# Mutating a nanobody against an EthD family reductase

The target is an EthD family reductase from a Chloroflexota bacterium.

Target sequence: MPPWDVACYNCGRWRQRRQAWHCNCSDKLTGGRRMVKEMVLVKRKPGLSREEFIRQYEEVMAPLMLKHCPGIKKYARNYVRTKLMAPPGMEELEFDCITEVWYESKEAFKAFAEFAMSDQGKVIFDTEETFMDTSKTIAVLMEEKVT

Starting nanobody, numbered sequentially along the chain: QVQLQESGGGLVMTGGSLRLSCAVSGRTDSIGIMAWFRQAPGKEREFVSGMNLNIGVTYSADSVKDRFTISRDKTKNTVYLQMNSLKPEDTAVYYCAAGKLTYGSRAGREDDYDYWGQGTQVTVSS

Predicted complex (target, then binder):
């Protein structure tokens, strides 16, 4: 009688095995699949004002992303307002926005990654080049821990 | 600083299979994308199949996507192209290519690849 591995930790594991108590929240939110979180550090294109950068991101880029990546569950653009501190020699931040993308599943993330590798993904990167300094763009996958 | 060496090419009958290998050596720490390209006589070099090495995602040209599979063996530092159901139009010199994975890298964009192998001939006969 193999138990399904659900450690309900409230953490996105499906867990109705036997008498095991189950995390309720992640299963309800994702239908039993774990979400994938990506963060992107974005520097605006040299010479672009902060206001125009925001306008391009919100009015052009974000709708385009939602069109081509239906697996996005949450999409947040966090524009830097105030630098609180930085080490000496790092007075200029290498980003103006920290973008967060939550994909509904690993499969959804991989599907978009495949699209981005394809010739059809050219529209995404051509658009980014109009308002981002793509030479400074950094994308990472996150292992998120919350309290 | 990175060297690529292809092998596994040769003559095969229509409907046959071959597996190409690309051995990677040198300072490979910065290599994040690899691909196969091919060039038939009198034609421009074209993309065949590529892989993002950081996440294992692959992408193949429509003309080969149901017949060719790119893969790798991390323990041997080698990337493969499994070629099935070969057709005469697959006859070409096949090149292995490698590059850094930067934002905006695309599998089919030759300018994204810093290193290229010498090529291996694949000939598919009737």
């Amino acid at each position: 009688m193999p138990p399904w591995d659900v450690a309900c930790y409230n953490c996105g594991r499906w867990r109705q095995r036997r008498q095991a108590w189950h995390c309720n929240c992640s299963d309800k939110l994702t239908g039993g699949r774990r979400m994938v979180k990506e963060m992107v550090l974005v520097k605006r294109k040299p010479g672009l004002s902060r206001e125009e950068f925001i306008r391009q991101y919100e009015e052009v880029m974000a709708p385009l992303m939602l069109k081509h990546c239906p697996g996005i569950k949450k999409y947040a653009r966090n524009y830097v307002r105030t630098k609180l501190m930085a080490p000496p020699g790092m007075e200029e931040l290498e980003f103006d926005c920290i973008t967060e993308v939550w994909y509904e599943s690993k499969e959804a993330f991989k599907a978009f990654a495949e699209f981005a590798m394809s010739d059809q993904g050219k529209v995404i990167f051509d658009t980014e080049e109009t308002f981002m300094d793509t030479s400074k763009t950094i994308a990472v996958l996150m292992e998120e821990k919350v309290t | 600083q990175v060297q690529l060496q292809e092998s596994g090419g040769g003559l095969v009958m229509t409907g046959g299979s071959l597996r190409l290998s690309c051995a990677v050596s040198g300072r490979t720490d910065s290599i994040g994308i690899m691909a196969w390209f091919r060039q038939a006589p009198g034609k421009e070099r074209e993309f065949v199949s590529g892989m993002n090495l950081n996440i294992g995602v692959t992408y193949s040209a429509d003309s080969v996507k149901d017949r060719f599979t790119i893969s790798r063996d991390k323990t041997k530092n080698t990337v493969y192209l499994q070629m099935n159901s070969l057709k005469p139009e697959d006859t070409a010199v096949y090149y292995c290519a490698a590059g850094k994975l930067t934002y905006g890298s695309r599998a089919g964009r030759e300018d994204d690849y810093d290193y290229w192998g010498q090529g291996t001939q694949v000939t598919v006969s009737s």

All structures and changes in binding described here are computed predictions, not measurements.

Design 1. Introducing Ala107Phe into the binder's CDR3 loop is predicted to raise binding to the target. Alanine holds target Met117 through a hydrogen bond between their backbones. Phenylalanine keeps that bond and also rests against the methionine, while binder Ile55 gains a backbone hydrogen bond to target Lys110. Aromatic rings pair well with methionine's flexible, nonpolar side chain, which probably explains the gain. This design becomes the parent sequence, the one that new mutations are added to and judged against.

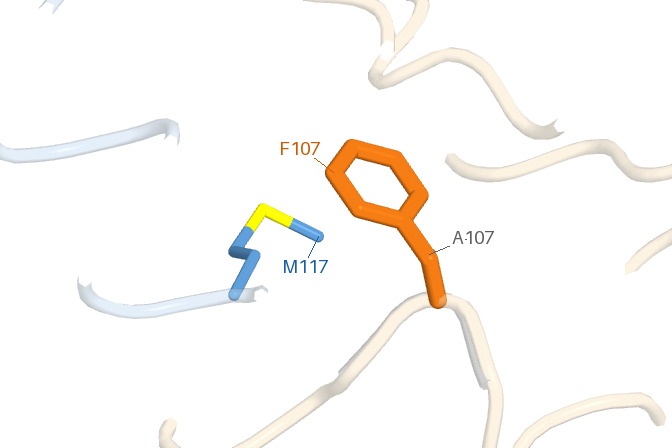
Ala107Phe beside target Met117, with the old side chain in gray, the new one in orange and the target in blue. In every panel, a dashed line is a polar contact in that particular model; the text counts only contacts that most of the models share.

Design 2. Binding is modelled for Asp111Glu, which neither helps nor hurts. The mutation lengthens an acidic CDR3 side chain, but neither version makes lasting contact with the target. The parent sequence keeps Asp111.

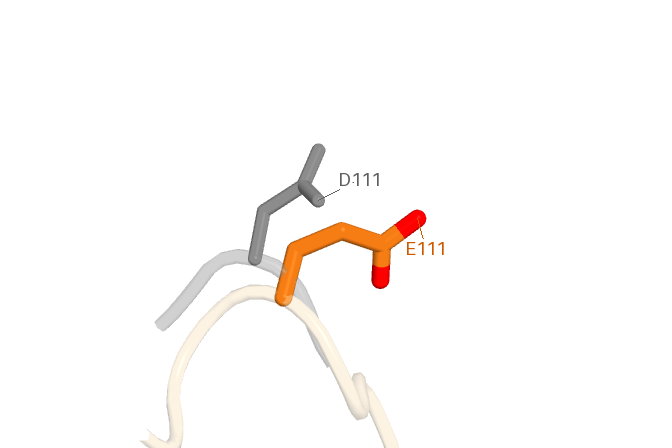
Asp111Glu, with no target residue near enough to show.

Design 3. Together, Ile55Gln, Tyr59Asn and Arg106Val appear highly detrimental to predicted binding. In the parent's CDR2 loop, Ile55 leans on target Phe109, and Tyr59 on target Glu114 and Ser118. In CDR3, Arg106 lies against target Met117 and Lys122. The variant cannot be placed reliably on the target, so its contacts are unknown. Lost packing is a plausible cause, but no single mutation can be blamed, and all are dropped.

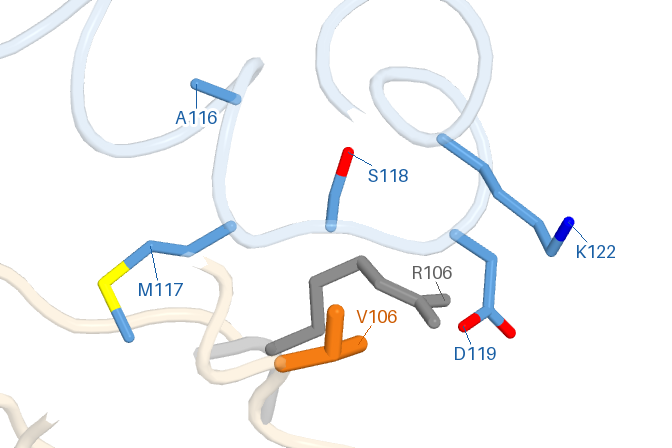
Arg106Val with target Ala116, Met117, Ser118, Asp119 and Lys122.

Design 4. One would expect the Lys100Arg variant to bind the target about as tightly as the parent sequence. This CDR3 position keeps its positive charge and has no steady partner on the target with either side chain. Lys100 stays.

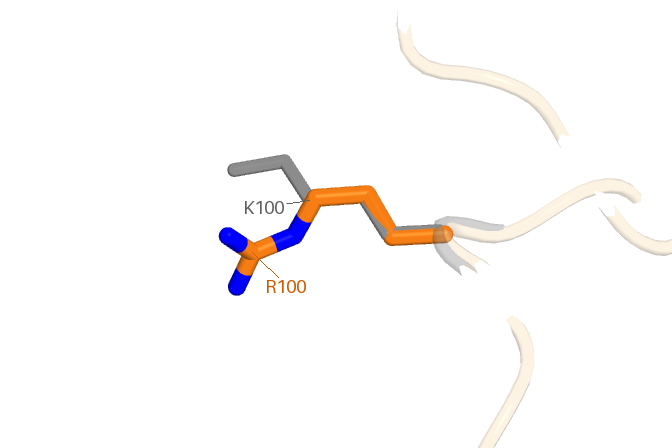
Lys100Arg, with no target residue within drawing range.

Design 5. Gly56Asp in the binder is expected to raise affinity for the target. This CDR2 glycine has no persistent contact, whereas aspartate just grazes target Lys110. Attraction between opposite charges may help, although no salt bridge is seen and so light a touch does not fully explain the gain. Asp56 joins the parent sequence.

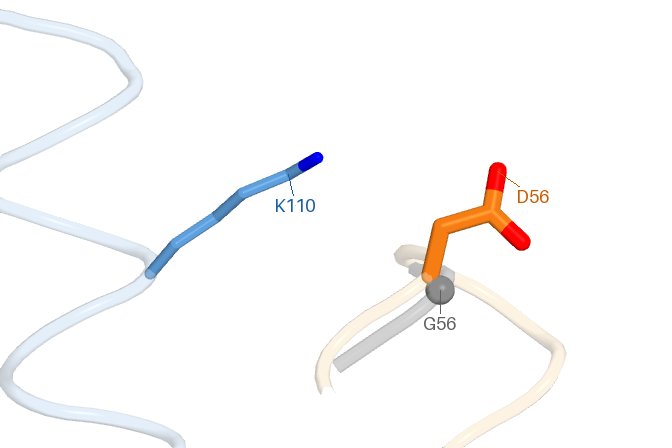
Gly56Asp beside target Lys110.

Design 6. If Arg106Glu is made, the binder is predicted to bind the target worse. Arginine lies along target Met117 and Lys122. Glutamate forms a salt bridge with that lysine, but loses the methionine contact and brings a negative charge close to target Asp119. The repulsion and lost packing probably outweigh the new pairing, so a charge is best judged against all its neighbours. The parent sequence keeps Arg106.

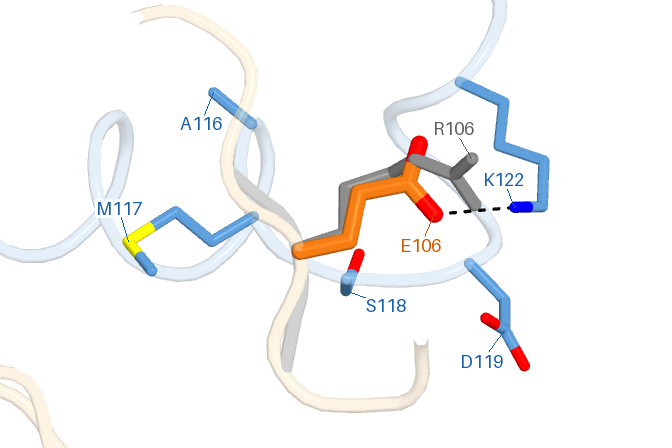
Arg106Glu among target residues including Met117, Asp119 and Lys122.

Design 7. Introducing Asn52Asp, Thr58Ser and Arg106Tyr is predicted to lower binding sharply. The CDR2 contacts hardly change: binder residue 52 still sits against target Met117, and residue 58 still brushes target Glu114. Binder Tyr106 keeps target Lys122, reaches Phe125 and hydrogen bonds to Asp126, but lets go of Met117. That loss could matter, as could placing a charged Asp52 against the nonpolar methionine. These effects cannot be separated, and the design is set aside.

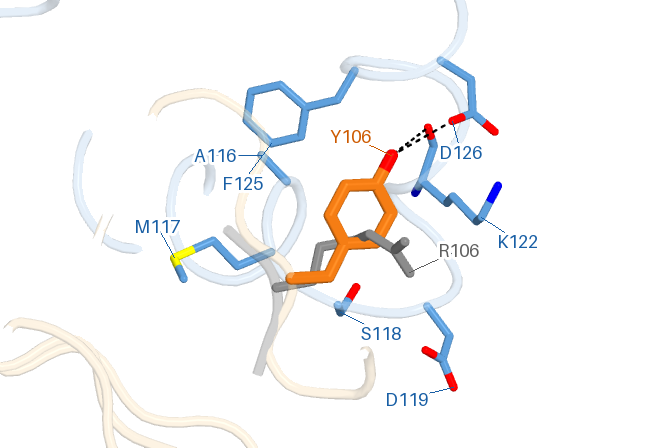
Arg106Tyr among target residues including Met117, Lys122, Phe125 and Asp126.

Design 8. Binding is computed for Asp29Phe, which leaves it about the same. Trading an acid for an aromatic ring is a big chemical change, but this CDR1 position does not steadily engage the target in either form. The parent sequence is unchanged.

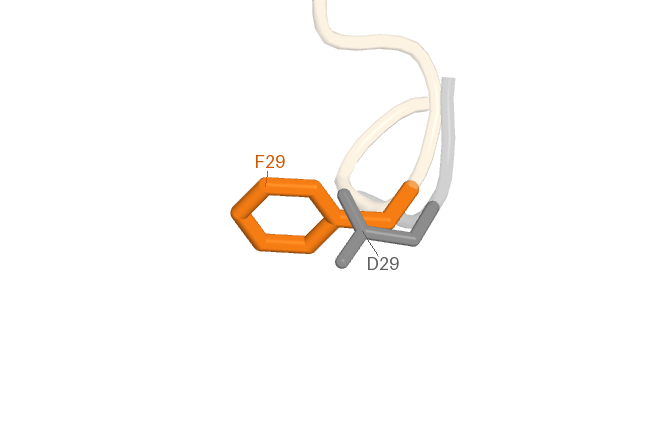
Asp29Phe, with no target residue close enough to appear.

Design 9. The combination of Val57Thr, Tyr59Gly and Tyr103Asn appears detrimental to predicted binding. Binder Thr57 keeps valine's contacts with target Lys110 and Glu114 but loses Ala113. Gly59, lacking a side chain, gives up target Glu114 and Ser118. In CDR3, Tyr103 meets target Phe125, Thr134 and Thr137 and both touches and hydrogen bonds to Glu128. Asn103 packs only against Phe125 and bonds to the Thr134 backbone. Packing thins at each site, so any of them could contribute, and the design is not kept.

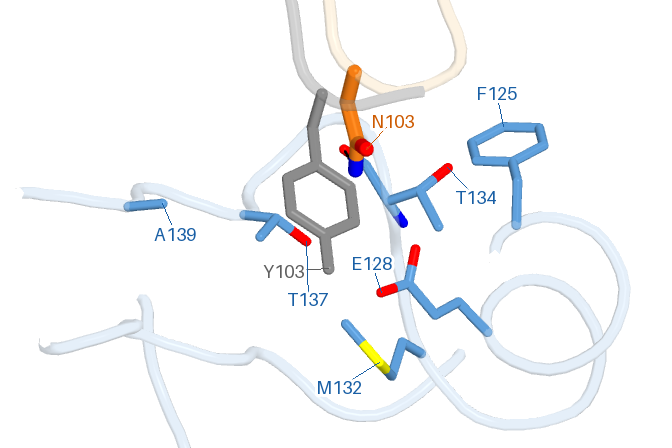
Tyr103Asn among target residues including Phe125, Glu128, Thr134 and Thr137.

Design 10. One would expect the variant carrying Asp29Phe, Leu101Ile and Tyr103Asn to bind more tightly than the parent sequence. Binder Phe29 stays out of the interface, and Ile101 in CDR3 skims target Met117 as leucine does. This time Asn103 fits against target Phe125, Thr134 and Thr137, preserves the hydrogen bond to Glu128 and adds one to Thr137. A small amide may suit this partly polar patch, though its effect is not isolated. Its presence here suggests that the loss in design 9 owes more to the CDR2 mutations. All three mutations enter the parent sequence, with Phe29, neutral alone, possibly just a passenger.

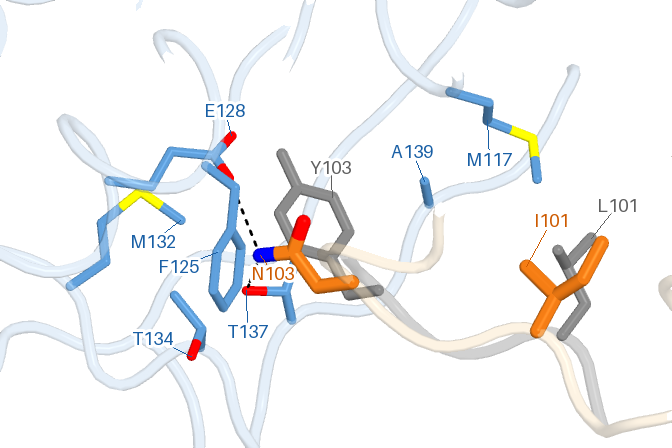
Tyr103Asn and Leu101Ile among target residues including Met117, Phe125, Glu128, Thr134 and Thr137.

Design 11. Ile55Thr, Tyr59Phe and Phe107Tyr in the binder are expected to lower affinity greatly. In the parent, these positions meet target Phe109, the Glu114 and Ser118 pair, and Met117, respectively. Threonine offers less nonpolar surface than isoleucine, while the aromatic swaps remove a hydroxyl at 59 and add one at 107. No trustworthy bound arrangement emerges, so contacts cannot show which change matters. None is carried forward.

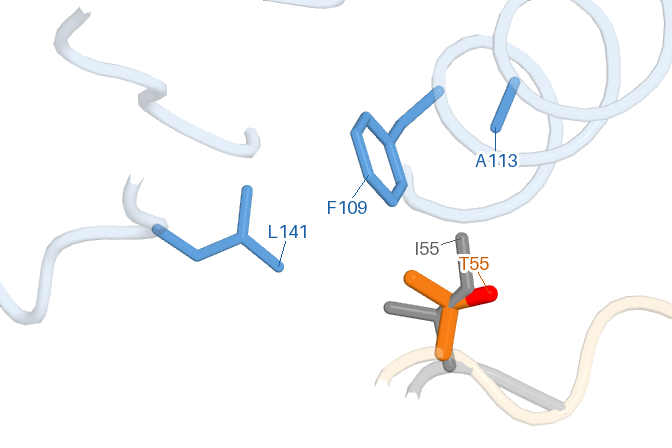
Ile55Thr with target Phe109, Ala113 and Leu141.

Design 12. If Ile33Val, Arg106Lys and Phe107Leu are made, the binder is predicted to bind far worse. Ile33 in CDR1 presses on target Met117, which the shorter valine scarcely reaches. Binder Lys106 keeps Met117 and hydrogen bonds to the backbone of target Ala116 and Gly121, but leaves Lys122. Leu107 retains both the packing and the backbone bond with Met117. Elsewhere, binder Val57 gains target Ala113, Tyr59 loses target Glu114, and Asn103 loses its bond to target Glu128. Conservative swaps seem to add up to a poorer fit, and the parent sequence stands.

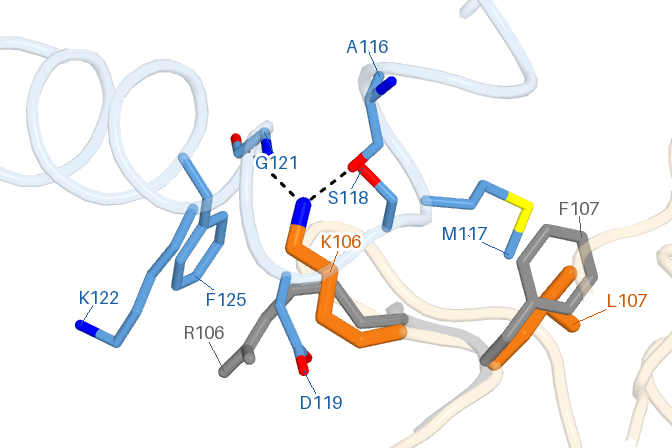
Arg106Lys and Phe107Leu among target residues including Ala116, Met117, Gly121 and Lys122.

Design 13. As a set, Ile33Leu, Val57Phe and Tyr59Arg appear very damaging to modelled binding. Binder Leu33 only brushes target Met117, Phe57 keeps target Glu114 but loses Lys110, and Arg59 finds no stable partner. The disturbance reaches CDR3, where Arg106 parts from target Lys122 and Phe107 loses its backbone bond to Met117. The new side chains may shift how the whole binder sits. These mutations are discarded.

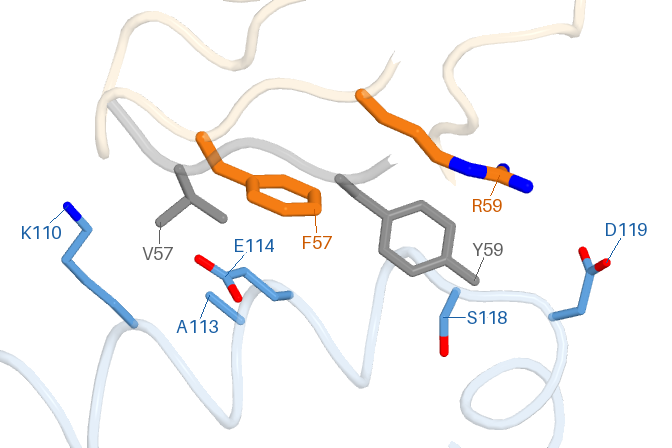
Val57Phe and Tyr59Arg with target Lys110, Ala113, Glu114, Ser118 and Asp119.

Design 14. Binding is modelled for Asp56Gln, Val57Gln and Ile101Leu, which together hurt it badly. Binder residue 56 loses its charge and its light touch on target Lys110, and Asn103 slips away from target Thr134. Meanwhile, Gln57 keeps target Lys110 and Glu114 and hydrogen bonds to the latter, and Leu101 settles more fully against target Met117. The added contacts apparently do not compensate, and the parent sequence is retained.

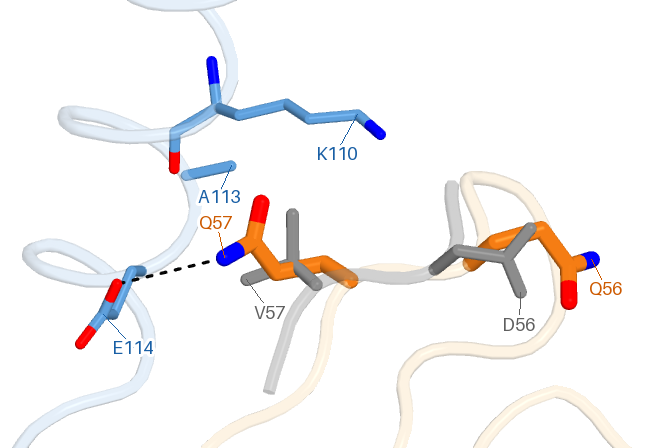
Val57Gln and Asp56Gln with target Lys110, Ala113 and Glu114.

Design 15. Val57Gln alone appears detrimental to predicted binding. Glutamine again keeps valine's contacts with target Lys110 and Glu114 and adds a hydrogen bond to Glu114, so the contacts do not explain the loss. Compact valine may simply fit this helix better, while glutamine must shed water and give up flexibility. The drop is smaller than in design 14, suggesting that the other mutations there add a cost. Val57 stays.

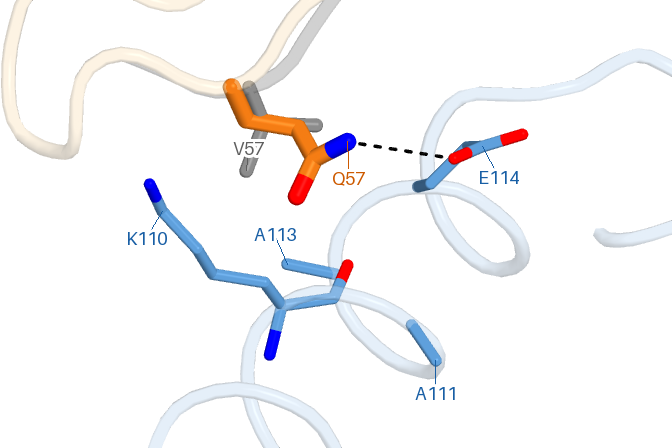
Val57Gln with target Lys110, Ala111, Ala113 and Glu114.

The best sequence overall is design 10, which carries Asp29Phe, Gly56Asp, Leu101Ile, Tyr103Asn and Ala107Phe. It is predicted to bind far better than the starting nanobody, and its interface is modelled with confidence.

Final sequence: QVQLQESGGGLVMTGGSLRLSCAVSGRTFSIGIMAWFRQAPGKEREFVSGMNLNIDVTYSADSVKDRFTISRDKTKNTVYLQMNSLKPEDTAVYYCAAGKITNGSRFGREDDYDYWGQGTQVTVSS

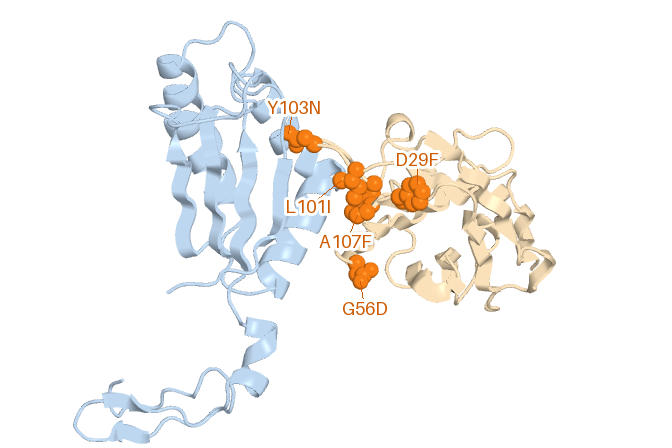
The final complex, with the target in pale blue, the binder in pale orange and side chains that differ from the start as orange spheres.

Against this target, the predictions favor a binder that surrounds Met117, here with Ile33, Asn52, Arg106 and Phe107. Single mutations support phenylalanine over alanine at binder position 107, aspartate over glycine at 56 near target Lys110, and compact valine over glutamine at 57. At 106 they support arginine over glutamate, and only arginine is seen to span target Met117 and Lys122.

With less certainty, since the evidence comes from combined mutations, the predictions favor nonpolar Ile55 against target Phe109, Tyr59 across target Glu114 and Ser118, and a hydrogen bonding side chain such as Asn103 toward target Glu128 and Thr137. Mutations away from the interface, at binder positions 29, 100 and 111, make little predicted difference alone. The predictions argue against an acid at 106 beside target Asp119, against thinning the packing around Met117 or along CDR2, and against trading a well-fitting side chain for an extra hydrogen bond or salt bridge.